Side-chain replacements in a minibinder against a bacterial acetyltransferase

The target is a bacterial acetyltransferase: MPESFRIREAVPTDAERIAQVLRDAFEEYRGRLDPPSSAHDKTEAVVRRELSDGGAFVAEADGILFGCVFFHPKGDHLYLDRLAVLPSHRGQGVSLRLMEAVEFRARELGQTRVRLSVRLALTSHHAWYARQGYVFHSHGTHAGYTSPTFLVLEKML

The starting minibinder is: MNFNFKDITKKEYKKAYEEMKKKAEETGNPGLPLIIKVNGELFFVYPDSDIEKVWKEMEEEAKEN

Here is the predicted structure of the unmutated complex.
């Protein structure tokens, strides 16, 4: 039986629930990423500031948030950041709809491309984004590292 | 295609759906769904969607606010 859920724009009062989703969804990567994910340290205050810098969409059902994604305008593209879905709600197309919401926002803003970063170590994520039409753009390196640690992928809308 | 619900008639919605389906069939690729914003919520329409059901849901959402 398909579960009903909605995708909507985040509002500032969502910030604590979004922070909790980020912490919970990324908990499985604790100790497995180098550098560690900043998601483990998200607070309501941090999320409120990130919302004001760009925005977010959330996935919810029955008053419970279980997915989110942030976006940030970057001049000639929209940057998709922190796509997260709670393990309990995976396998229902939530990540896809959240990603498509960012692509919707990019069109609203007159942007023709979306970029995102994905850790080199998370190879299953590479394949997933490729199936959604994201292609290699460049390599990236976290501060303090001398070799690439992530990929930047891009989709032309 | 992207729409705000307040800016689209049902006829225009159906036309956009048929164009999206036709393009998906011609390319063998579903492409982006139709996405329609209603009061900050996004509704997603895919080639296999029940477009009458989705339209009804959008109408219900528009009434809530």
């Amino acid at each position: 039986m398909p579960e009903s859920f909605r995708i909507r724009e985040a509002v500032p009062t969502d910030a604590e629930r979004i922070a909790q989703v980020l912490r919970d969804a990324f908990e499985e990567y604790r100790g497995r990423l180098d550098p560690p994910s900043s998601a483990h340290d998200k607070t309501e205050a941090v999320v409120r500031r990130e919302l004001s810098d760009g925005g977010a969409f959330v996935a919810e059902a029955d008053g419970i948030l279980f997915g989110c994604v942030f976006f940030h305008p970057k001049g000639d593209h929209l940057y998709l950041d922190r796509l997260a879905v709670l393990p309990s709600h995976r396998g229902q197309g939530v990540s896809l709809r959240l990603m498509e919401a960012v692509e919707f926002r990019a069109r609203e803003l007159g942007q023709t491309r979306v970029r995102l970063s994905v850790r080199l170590a998370l190879t299953s994520h590479h394949a997933w984004y490729a199936r959604q039409g994201y292609v290699f753009h460049s390599h990236g390196t976290h501060a303090g590292y001398t070799s690439p640690t992530f990929l930047v992928l891009e989709k032309m809308l | 295609m992207n729409f705000n619900f307040k800016d689209i008639t049902k006829k225009e919605y159906k036309k956009a759906y048929e164009e999206m389906k036709k393009k998906a069939e011609e390319t063998g690729n579903p492409g982006l769904p139709l996405i329609i914003k209603v009061n900050g919520e996004l509704f997603f329409v895919y080639p296999d969607s029940d477009i009458e059901k989705v339209w009804k849901e959008m109408e219900e959402e528009a009434k809530e606010n």

All structures and outcomes here are computed rather than measured, so each ranking reflects only a prediction about the interface.

The first mutant, L32I with F44L, ranks lower than the starting design. Binder F44 lies on the third strand against target I7 and R97, while binder loop residue L32 only grazes target E100, E103, R107 and K155. The mutant cannot be placed reliably on the target. Leucine may cover the patch less well than the ring does, though L32I could also contribute.

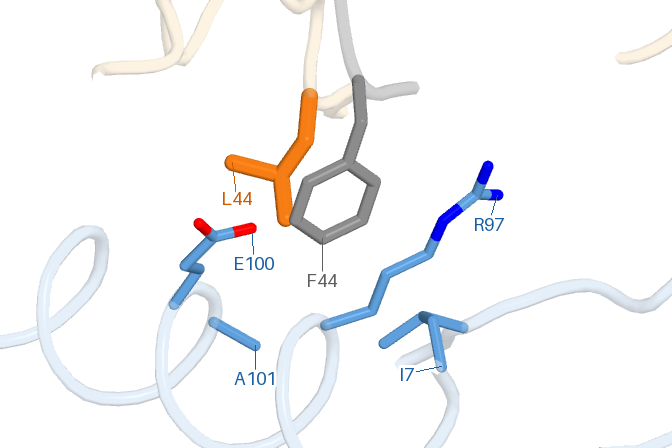
F44L overlaid on the earlier pose near target I7, R97, E100 and A101, with the old side chain gray, the new one orange and the target's residues blue. In every panel, a dashed line is a polar contact in that particular model; the text follows the consensus of the predictions, so the two can differ.

E41D with F44E also ranks lower than the start, and its position is uncertain. Binder E41, on the same strand as F44, originally forms a salt bridge with target R6. Aspartate has less reach, and glutamate at 44 would put a charge beside the nonpolar target I7, so either could be costly.

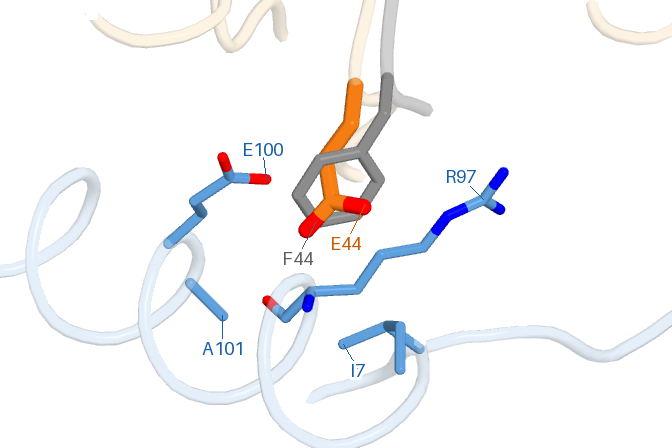
F44E overlaid on the earlier pose near target I7, R97, E100 and A101.

G40Y alone leaves the ranking about level and is not kept. This binder loop position retains its backbone hydrogen bond to the backbone of target E9, and the new ring rests against that residue. Elsewhere, binder N2 loses contact with target R107. There appears to be room for a large side chain at 40, but bulk alone brings no net gain.

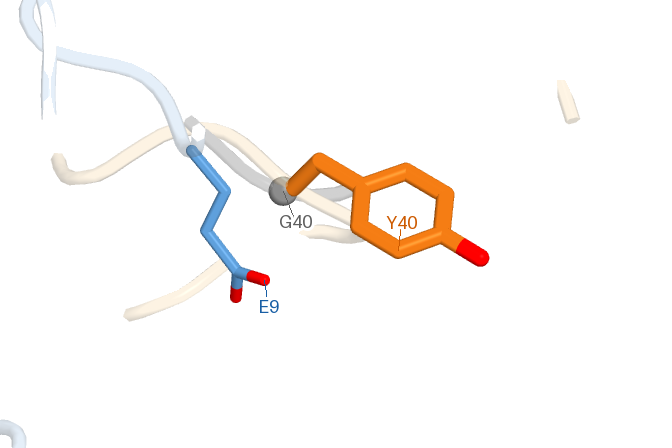
G40Y beside target E9.

Pairing L32K with F44L gives a mutant that ranks lower than the start, with no dependable placement. Both F44L mutants have now fallen back, with different residues at 32. That suggests the ring against target I7 and R97 matters, although neither isolates it.

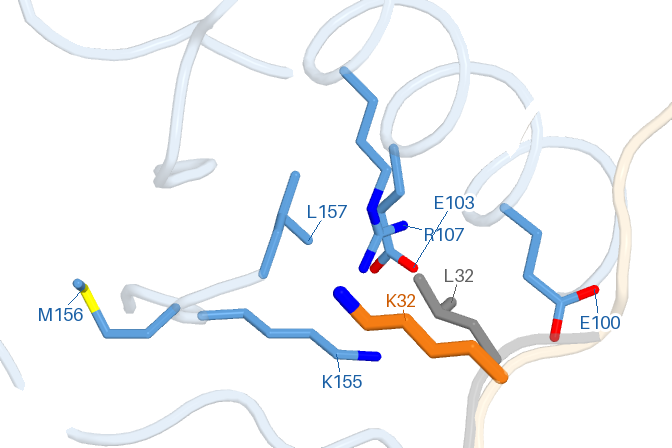
L32K overlaid on the earlier pose near target E100, E103, R107 and K155.

K37S with L42Y ranks lower too. On the binder's second strand, K37 forms salt bridges with target E9 and E108 and lies against target F104. Binder L42 pairs its backbone with target I7 and nestles among target F57, A101 and F104. The mutant's contacts are uncertain, but serine would give up the salt bridges, and tyrosine may crowd the hydrophobic site.

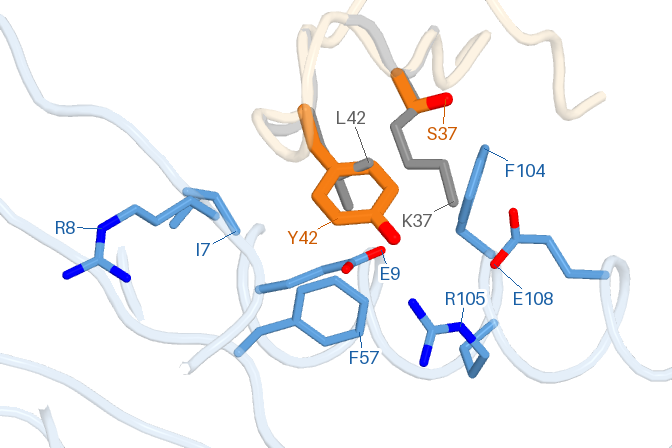
L42Y and K37S overlaid on the earlier pose near target I7, E9, F57, F104 and E108.

G31M with G40R ranks higher and becomes the working design. Binder R40 keeps the backbone bond to target E9, adds a salt bridge to it, and lies against both E9 and target V11. Binder M31 just brushes target E100, where glycine had no steady contact, and binder N2 loses its contact with target R107. Since tyrosine at 40 brought no gain, a long, positive side chain beside the acid is the likelier explanation, though M31 may help.

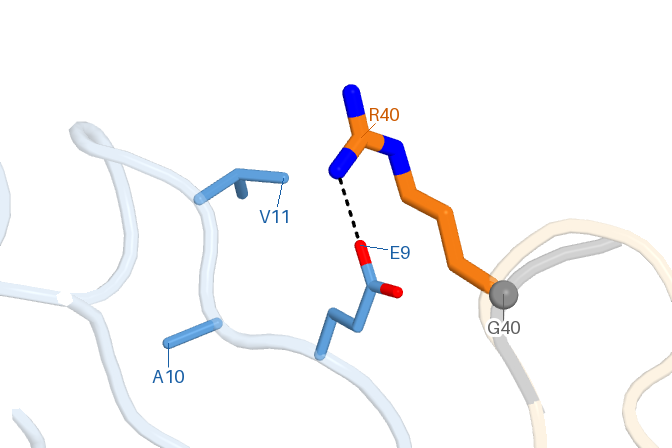
G40R beside target E9, A10 and V11.

With R40Y and E41L, the mutant ranks far lower than the working design and finds no convincing position. Neither new side chain can form the old salt bridges to target E9 and R6. Losing both charge pairs along that target strand plausibly explains the large drop.

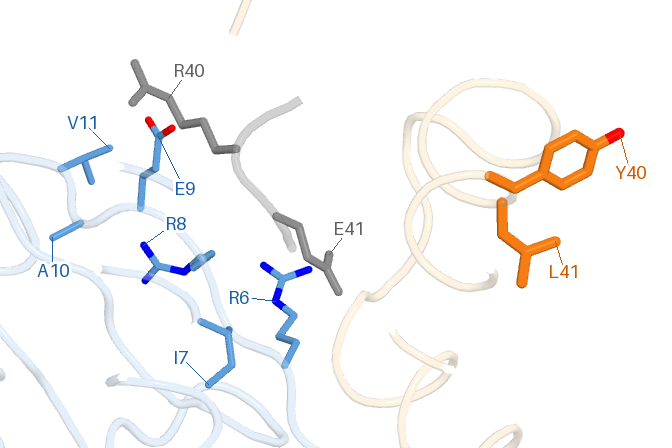
R40Y and E41L overlaid on the earlier pose along target R6 to V11.

N2W with R40K likewise ranks far lower, and its placement is unreliable. Binder N2, on the first strand, sits against target F104, where tryptophan may be too bulky. Lysine at 40 keeps the charge but lacks arginine's broad hydrogen-bonding group for target E9. The two effects cannot be separated.

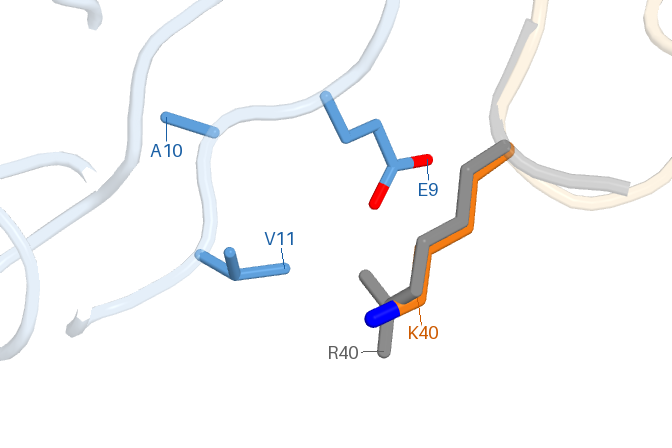
R40K beside target E9, A10 and V11.

E41G on its own ranks lower. The binder's salt bridge and packing with target R6 disappear, leaving only glancing contact with target I7 and R8. This replacement isolates the value of the glutamate, which probably lies in the charge pair, although glycine may also loosen the strand.

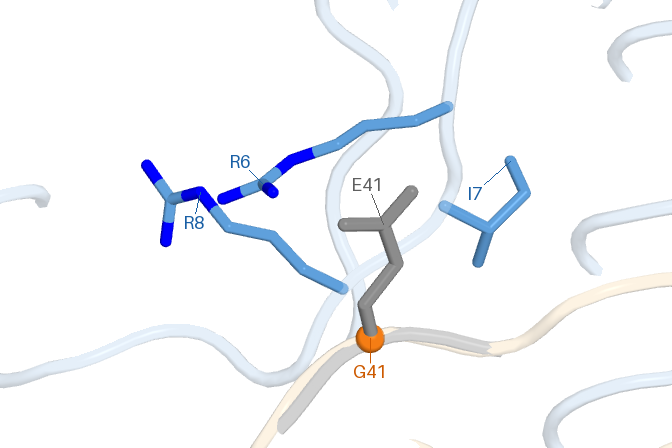
E41G near target R6, I7 and R8.

The mutant carrying N4H and E52D ranks higher, and both replacements join the working design. On the binder's first strand, N4 hardly reaches target E108, whereas H4 rests against it and makes a hydrogen bond. Position 52, in the binder's second helix, has no steady target contact before or after. Histidine is therefore the more likely contributor, but it is not tested alone.

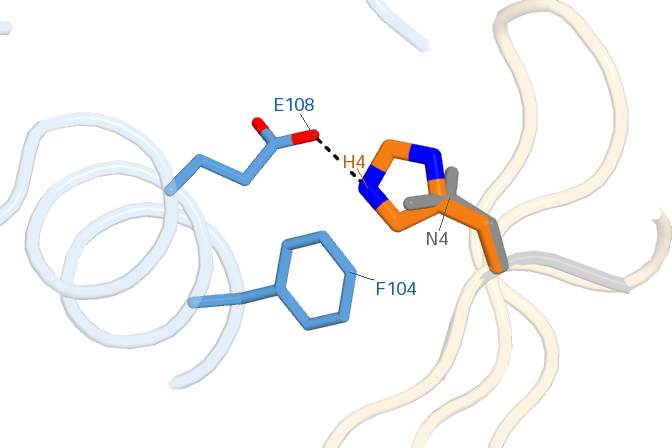
N4H near target F104 and E108.

E41D with L42I ranks far lower, with no trustworthy pose. Both replacements are conservative, yet aspartate may fall short of target R6, and isoleucine branches closer to the backbone than leucine, which may spoil the fit against target F57, A101 and F104. Preserving charge and hydrophobicity is not enough for this pair.

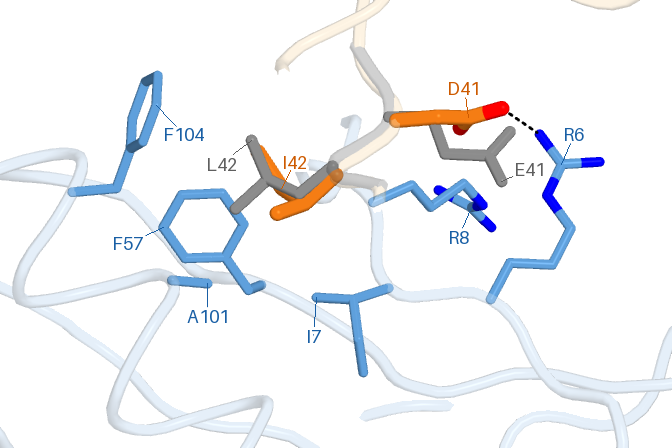
L42I and E41D near target R6, I7, F57, A101 and F104.

At the same positions, E41I with L42K also ranks far lower and cannot be placed with confidence. Isoleucine offers no charge to target R6. Lysine would bring a charge into the nonpolar site that binder L42 fills, presumably at a high cost in lost hydration.

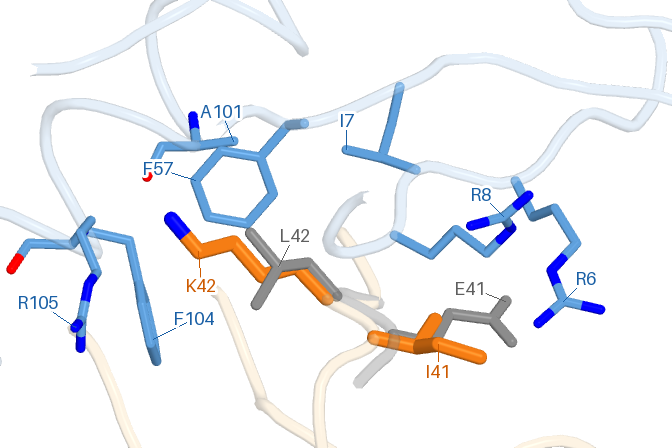
L42K and E41I overlaid on the earlier pose near target R6, F57, A101 and F104.

Combining H4E with R40G sends the ranking far lower, and the binder shifts on the target. In place of histidine's hydrogen bond, binder E4 puts a negative charge near target E108. Binder G40 keeps the backbone bond to target E9 but loses the salt bridge and the packing against E9 and target V11. Repulsion and lost contact probably add together.

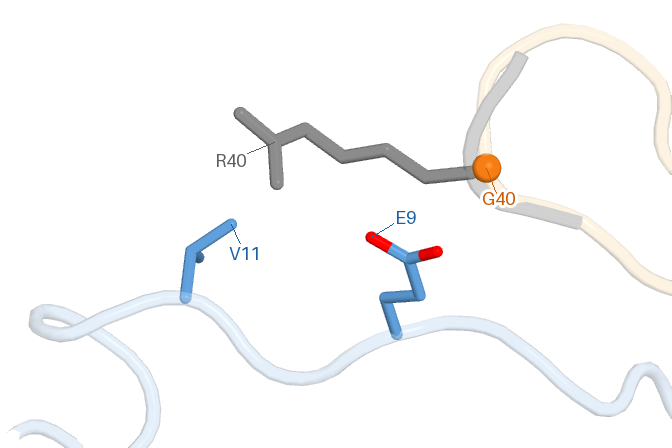
R40G beside target E9 and V11.

E41D with E61D ranks far lower as well. Binder D41 loses the salt bridge to target R6 and only skims target I7 and R8. In the binder's second helix, E61 lightly touches target R6, but D61 has no steady contact. Both charges are unchanged, so the inference is that reaching this arginine takes the length of glutamate.

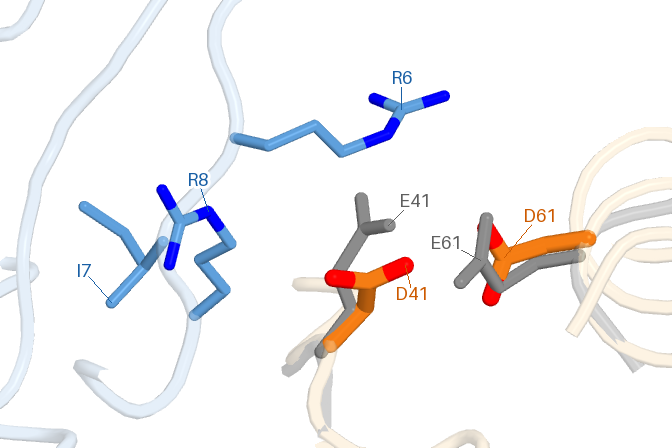
E41D and E61D near target R6, I7 and R8.

The single replacement I51P ranks higher and is carried forward. Neither isoleucine nor proline at this position in the binder's second helix makes steady contact with the target. The contacts do not explain the gain, which might come from an effect on the binder's own fold.

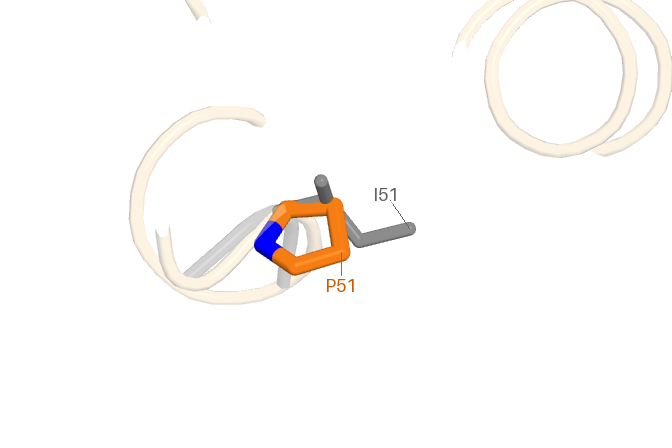
I51P, with no target residue close enough to be drawn.

K37R with N39G ranks higher, and the working design takes both. Binder R37 does what lysine did, bridging target E9 and E108 and lying against target F104, still close to the like charge of target R105. Binder loop position 39 makes no steady contact either way. Binder N2 regains target R107, while H4 and R40 lose their packing against target E108 and E9, respectively. These exchanges give no clear reason for the gain. Arginine may span the acids better, or glycine may ease the turn.

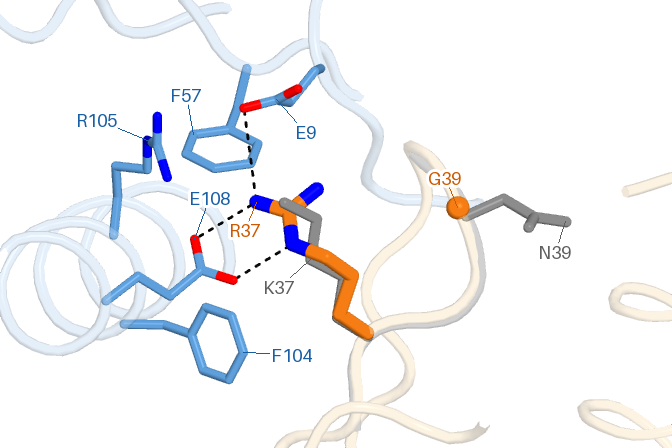
K37R and N39G near target E9, F57, F104, R105 and E108.

This mutant is the best overall and ranks far higher than the start, with a confidently predicted interface. It carries N4H, G31M, K37R, N39G, G40R, I51P and E52D.

Its sequence is: MNFHFKDITKKEYKKAYEEMKKKAEETGNPMLPLIIRVGRELFFVYPDSDPDKVWKEMEEEAKEN

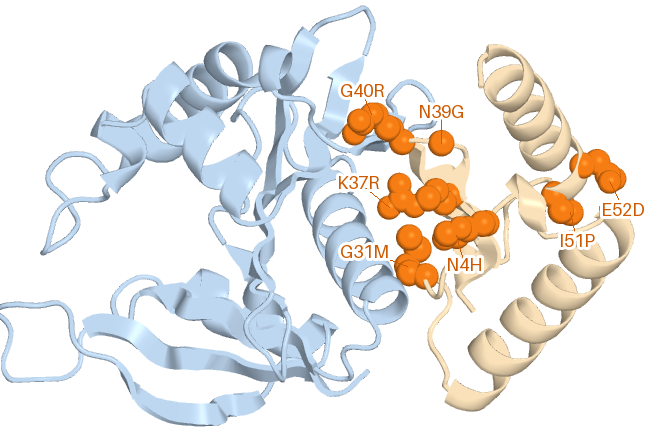
The whole final complex, with the target pale blue, the binder pale orange and the side chains that differ from the start as orange spheres.

Against this target, the predictions favor a binder that makes backbone hydrogen bonds from positions 42 and 40 to target I7 and E9 and covers the neighboring helix. The nonpolar center is best served by leucine at 42, against target F57, A101 and F104, and phenylalanine at 44, against target I7 and R97, though both preferences rest on double mutants. Binder P33 and I35, never varied, cover target E100, and I35 joins binder N2 on target F104.

Around that center, the predictions favor long side chains of complementary charge. Glutamate at binder 41 pairs with target R6, as does binder E61 in the final model. Arginine at 37 spans target E9 and E108. Arginine at 40 lies against target V11, although its earlier salt bridge to E9 is absent from the final model, and histidine at 4 offers target E108 a hydrogen bond. The changes to avoid, judged mostly from paired replacements, are shortening or removing the acid at 41, putting a bulky, beta-branched or charged residue at 42, losing the ring at 44, stripping the positive side chains from 37 or 40, and placing an acid beside target E108.